The target is 6-carboxy-5,6,7,8-tetrahydropterin synthase from Chitinophagaceae.

Target sequence: MILLTKIFRFEASHAIHEYPGLCKNIHGHSYKLLVSVTNIHPSEMDKKFGFVMDFKALKTLVNIHILDYFDHQLIVSKKYLKEHQNLNGLENIIVWDLEPSAENMILFIQKKLETVLPSNIKLVKLKLFETADSFIELNYD

Starting antibody Fv, with each chain numbered sequentially: VH: EVQLVESGGGLVQPGGSLRLSCAASGFTSNNYIMHWVRQAPGKGLEWVASIRSYNGSAYYADSVKGRFTISADTSKNTAYLQMNSLRAEDTAVYYCARQKFTPLGYWGQGTLVTVSS VL: DIQMTQSPSSLSASVGDRVTITCRASQRFTFGLALAWYQQKPGKAPKLLIYSTDLLQSGVPSRFSGSRSGTDFTLTISSLQPEDFATYYCQQTGNPPLITFGQGTKVEIK

All structures and outcomes described here are computed predictions, not laboratory measurements.

## Variant 1: Replacements in four loops

Heavy-chain T28S/Q99E with light-chain G32A/P96I reduces predicted binding. Light-chain Ala32 rests against target Trp96 and Phe108, which glycine only grazes, but light-chain Ile96 gives up most of proline's contact with target Tyr69. Neither heavy-chain position makes much contact, although Glu99 brings a negative charge near target Glu91. Lost packing or charge repulsion could outweigh the gain, but the effects cannot be separated. The starting design remains the baseline.

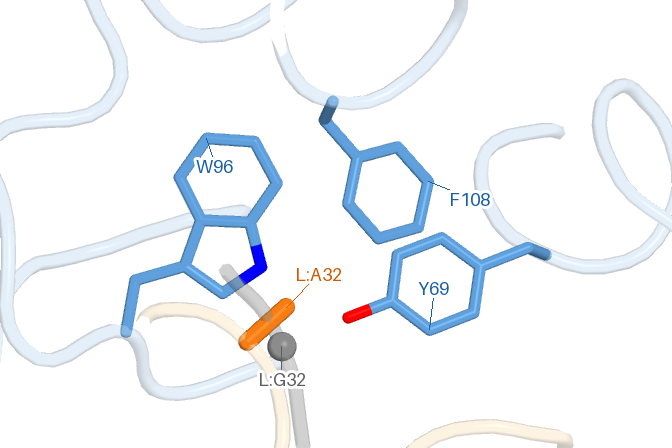
Light-chain G32A is shown with the old side chain in gray, the new one in orange, and target Tyr69, Trp96 and Phe108 in blue. The close-ups each come from a single predicted structure, whose polar contacts are dashed; the text goes by what most predictions agree on, which may be fewer bonds.

## Variant 2: Heavy-chain position 54

With heavy-chain Y54I, predicted binding is essentially unchanged. Isoleucine lies against target His72 as tyrosine does, suggesting that this contact does not require an aromatic ring. Contacts elsewhere are both gained and lost, and the baseline keeps tyrosine.

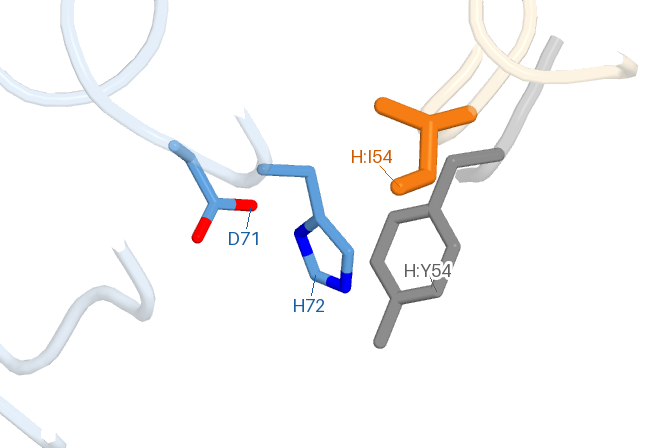
Heavy-chain Y54I is shown beside target Asp71 and His72.

## Variant 3: Light-chain position 94

The predicted effect of light-chain G94Y is neutral. This position hydrogen-bonds to target Lys112 through its backbone, so the bond survives the replacement. Tyrosine adds packing against that lysine, while heavy-chain Asn31 loses its bond to target His72. The replacement is not carried forward.

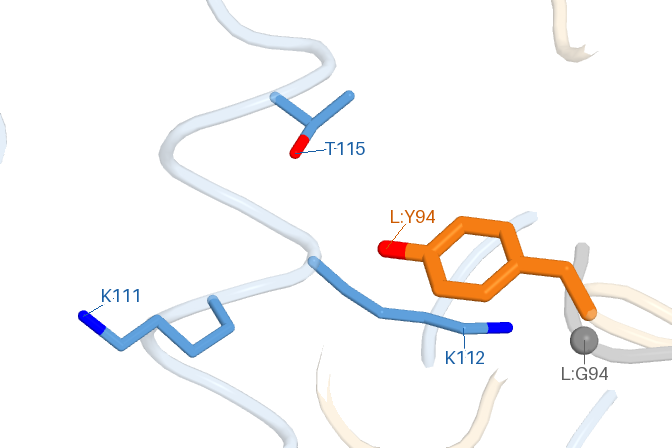
Light-chain G94Y appears with target Lys111, Lys112 and Thr115.

## Variant 4: An aromatic ring and a charge

Heavy-chain S57G/F101I with light-chain Q27I/D54N is expected to be a much weaker binder and is set aside. No reliable complex is predicted, so only the old contacts offer clues. Heavy-chain Phe101 sits among target Leu81, Asn88, Ile93 and Val95, a largely hydrophobic patch that isoleucine may fill poorly. Light-chain Asp54 forms a salt bridge with target Lys78, which neutral asparagine cannot reproduce. The other two positions make only marginal contact, though no replacement can be blamed individually.

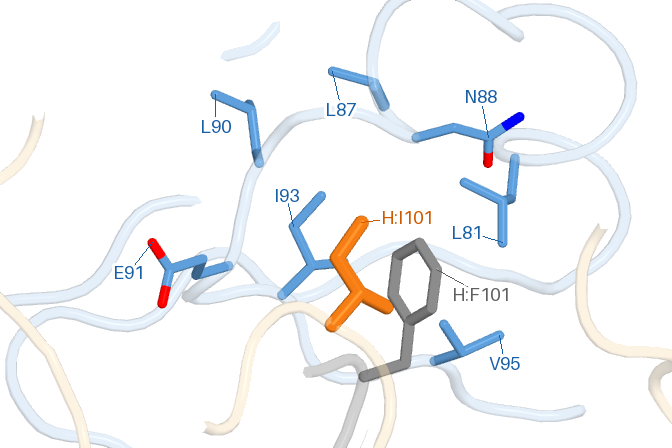
Heavy-chain F101I is overlaid on the baseline pose near target Leu81, Asn88, Ile93 and Val95.

## Variant 5: Acidic side chains in the light chain

Heavy-chain F27Y with light-chain D54T/N95D/P96S has a strongly negative predicted effect. The binding geometry becomes uncertain, and the baseline stands. In that baseline, heavy-chain Phe27 touches target Glu91, light-chain Asn95 hydrogen-bonds to target His65 and Lys112, and light-chain Pro96 meets target Tyr69. Altering all of these while removing the charge that pairs with target Lys78 may disturb too much at once.

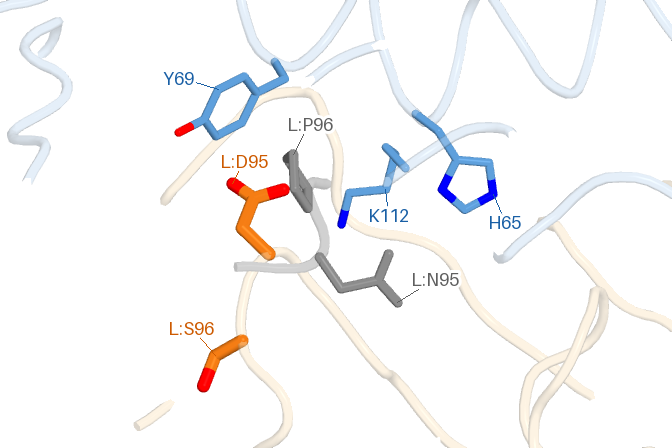
Light-chain N95D/P96S is shown with target His65, Tyr69 and Lys112.

## Variant 6: Heavy-chain position 29

Heavy-chain S29M is expected to hurt binding greatly and is not kept. Serine only brushes target Glu91 and Asn92, and the variant has no dependable bound model, so contacts do not explain the loss. The larger methionine might distort CDR-H1.

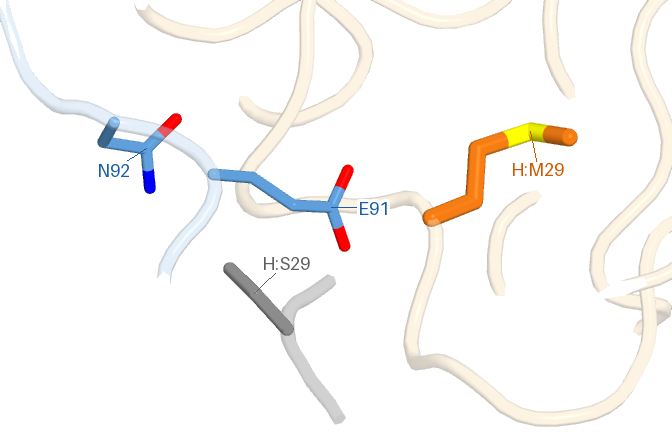
Heavy-chain S29M is placed on the baseline pose beside target Glu91 and Asn92.

## Variant 7: Light-chain position 51

Predicted binding is reduced by light-chain Y51D. This framework tyrosine leans on target Leu81, whereas aspartate finds no lasting partner. A short, charged side chain is probably a poor match for the leucine's nonpolar surface. Light-chain Phe29 also loses its packing against target Lys112, and the baseline is retained.

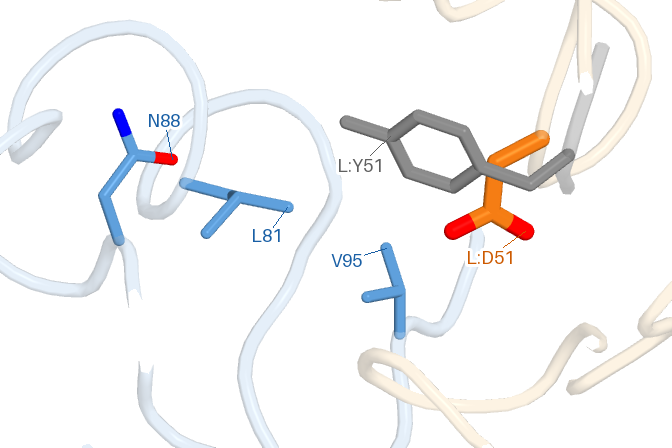
Light-chain Y51D appears with target Leu81, Asn88 and Val95.

## Variant 8: Heavy-chain position 98

Heavy-chain R98N sharply reduces predicted binding. Arginine lies against target Glu91 and forms a salt bridge with it, while the variant cannot be placed with confidence. Asparagine is shorter and uncharged, so this single replacement suggests that reach and positive charge matter here. Arginine stays.

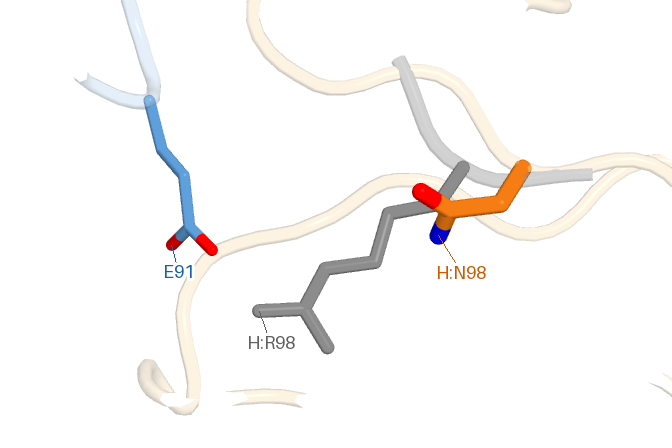
Heavy-chain R98N is shown with target Glu91.

## Variant 9: Tyrosines and CDR-L2

For heavy-chain Y59F with light-chain Y51F/D54G/L55V, the predicted effect is strongly negative, leaving the baseline in place. Heavy-chain Tyr59 ordinarily touches target Ile64 and hydrogen-bonds to target Asp68, but phenylalanine lacks its hydroxyl. The light chain loses a hydroxyl near target Leu81, along with the charge and some of the bulk facing target Lys78. Lost polar bonds are a plausible cause, though there is no trustworthy complex to check.

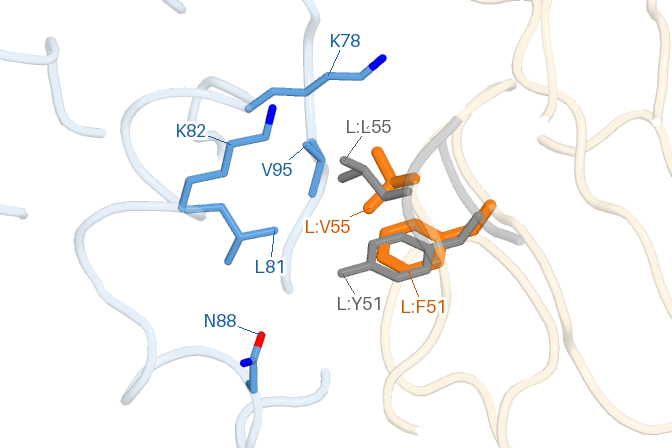
Light-chain Y51F/L55V is overlaid on the baseline pose near target Lys78, Leu81, Lys82, Asn88 and Val95.

## Variant 10: CDR-H2 and CDR-L2

Heavy-chain R52Y/Y54I with light-chain D54Y/L55F is expected to bind far more weakly. It yields no convincing complex and is dropped. The replacements remove heavy-chain Arg52, which bonds to the backbone of target Asp68, and put bulky rings beside target Lys78. Since heavy-chain Y54I is tolerated alone, suspicion falls on the others or on their combination. Every variant lacking light-chain Asp54 fares badly, although none changes it alone.

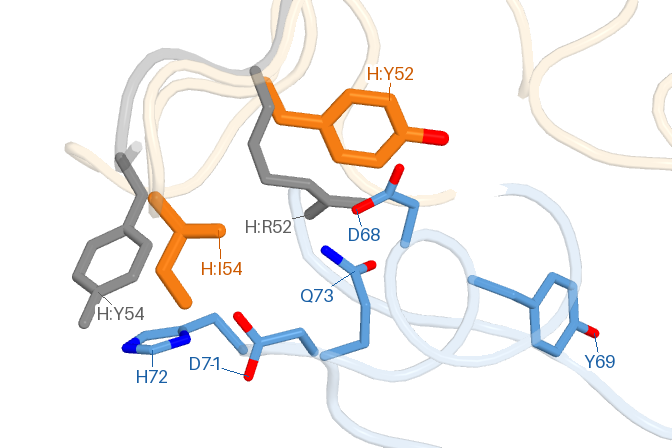
Heavy-chain R52Y/Y54I is placed on the baseline pose with target Asp68, Tyr69, Asp71, His72 and Gln73.

## Variant 11: CDR-H1, CDR-H2 and CDR-L1

Heavy-chain N31D/R52L/S57N with light-chain G32Q improves predicted binding, and all four replacements enter the baseline. Where glycine hardly reaches the target, light-chain Gln32 lies along target Trp96, Leu98 and Phe108 and hydrogen-bonds to the backbone of target Asp97. Glutamine offers both methylene groups for packing and an amide for bonding.

Heavy-chain Leu52 keeps arginine's packing against target Asp68 but loses its hydrogen bond. Heavy-chain Asn57 and the unchanged Asn55 now both bond to that aspartate. Heavy-chain Asp31 loses the bond to target His72 while keeping its backbone bond to target Asn92. The gains plausibly outweigh the losses, but no single replacement can take the credit.

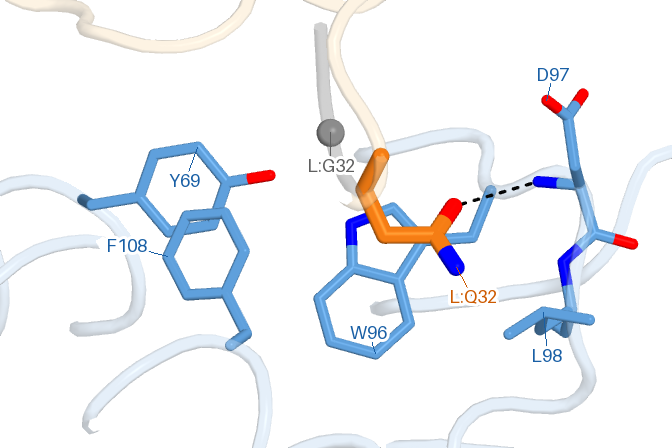
Light-chain G32Q appears with target Tyr69, Trp96, Asp97, Leu98 and Phe108.

## Variant 12: Light-chain position 95

Light-chain N95F is expected to help, and it joins the baseline. Asparagine's hydrogen bond to target His65 gives way to packing against target Lys112 and Thr115. Both residues have nonpolar carbon surfaces, and covering them with a ring may be worth more than the lost bond. The gain comes despite the heavy chain losing packing against target Asn88 and Ile94.

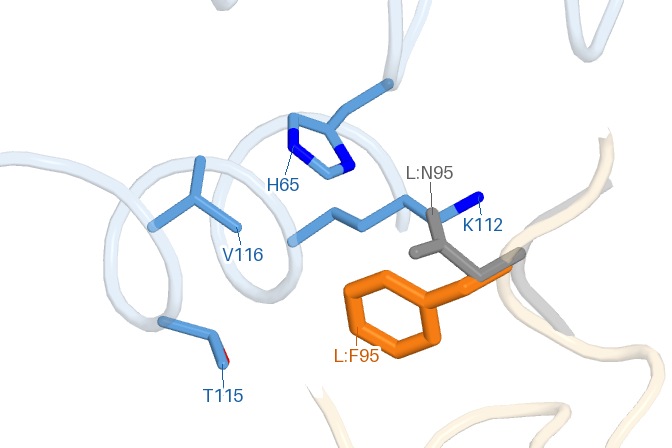
Light-chain N95F is shown with target His65, Lys112, Thr115 and Val116.

## Variant 13: Heavy-chain position 101

The predicted effect of heavy-chain F101Y is negative. Tyrosine keeps the contact with target Ile93 and the backbone bond to target Glu91. It gains packing and a hydrogen bond at target Asn88, but no longer packs against target Leu81 or Glu91. The hydroxyl may draw the ring out of its hydrophobic seat, so an added bond need not be a net gain. Phenylalanine stays.

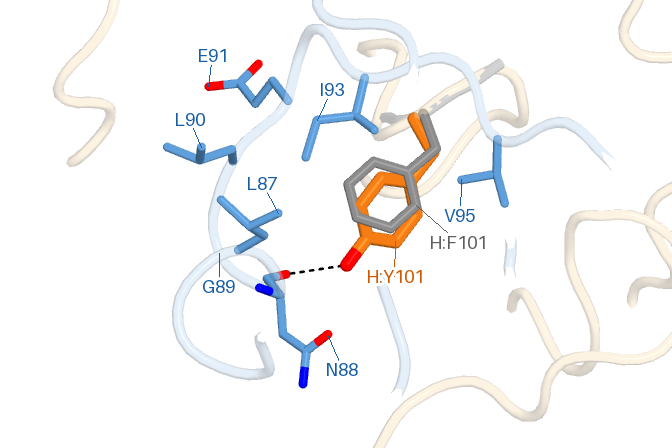
Heavy-chain F101Y appears among target Asn88, Glu91, Ile93 and Val95.

## Variant 14: Charge and polarity

Heavy-chain Y59R/F101E/T102V with light-chain L98N greatly reduces predicted binding and is not adopted. No reliable arrangement emerges. In the baseline, heavy-chain Tyr59 and light-chain Leu98 both cover target Ile64, heavy-chain Phe101 meets target Leu81 and Ile93, and heavy-chain Thr102 makes little contact. Charged or polar groups probably suit these hydrophobic surfaces poorly, and the new glutamate may also repel target Glu91.

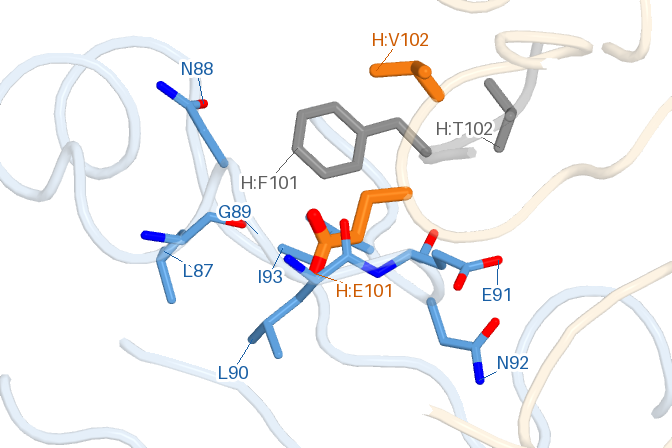
Heavy-chain F101E/T102V is overlaid on the baseline pose beside target Leu87 through Ile93.

## Variant 15: Heavy-chain position 100

Heavy-chain K100L is expected to give a much weaker binder, so lysine remains. Lysine hydrogen-bonds to the backbone of target Asn88 and rests against target Glu91. Leucine supplies neither a side-chain donor nor a complementary charge, which may explain the loss, although its bound geometry is uncertain.

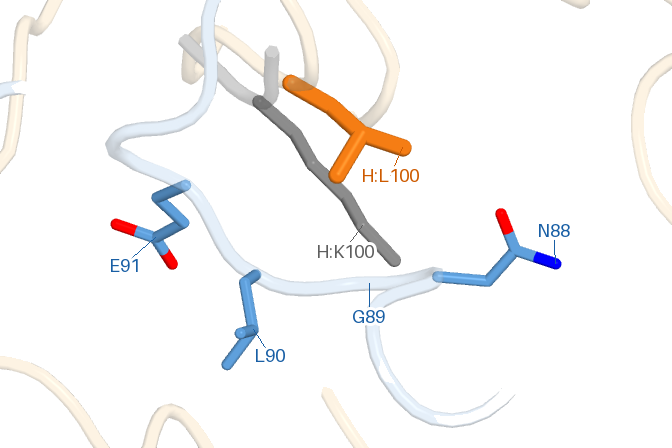
Heavy-chain K100L is shown with target Asn88, Gly89, Leu90 and Glu91.

## The final design and what the predictions favor

The best design is variant 12, carrying heavy-chain N31D/R52L/S57N and light-chain G32Q/N95F. Its predicted binding is greatly improved over the start.

Final sequence: VH: EVQLVESGGGLVQPGGSLRLSCAASGFTSNDYIMHWVRQAPGKGLEWVASILSYNGNAYYADSVKGRFTISADTSKNTAYLQMNSLRAEDTAVYYCARQKFTPLGYWGQGTLVTVSS VL: DIQMTQSPSSLSASVGDRVTITCRASQRFTFQLALAWYQQKPGKAPKLLIYSTDLLQSGVPSRFSGSRSGTDFTLTISSLQPEDFATYYCQQTGFPPLITFGQGTKVEIK

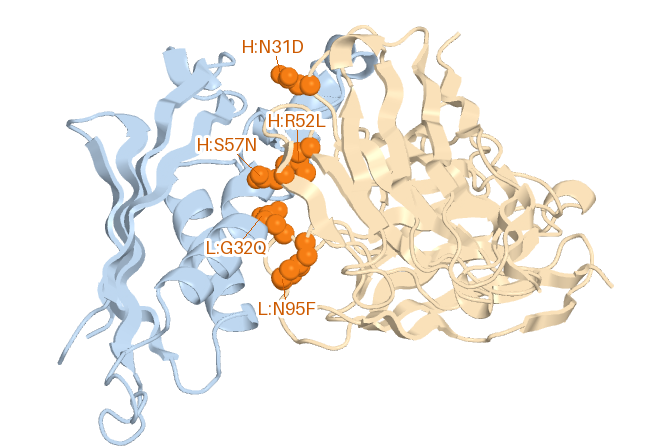
The final complex shows the target in pale blue and the binder in pale orange, with side chains that differ from the start as orange spheres.

In the heavy chain, the predictions favor long, positive side chains at Arg98 and Lys100 near target Glu91, and the nonpolar ring of Phe101 against target Leu81 and Ile93. Target Asp68 appears well served by hydrogen-bond donors at heavy-chain Asn55, Asn57 and Tyr59. Heavy-chain position 54 accepts either tyrosine or isoleucine.

In the light chain, they favor Phe95 against target Lys112 and Thr115, while light-chain Phe29 and Phe31 cover the surface around target Phe108. Grouped replacements give less direct support to light-chain Gln32 beside target Trp96, Asp54 paired with target Lys78, Pro96 against target Tyr69, and Leu98 against target Ile64.

The predictions argue against removing the positive charges of CDR-H3, adding polarity at heavy-chain Phe101, or placing methionine at heavy-chain position 29 or aspartate at light-chain position 51. Overall, they favor added packing that leaves the charge pairs and main hydrophobic contacts intact.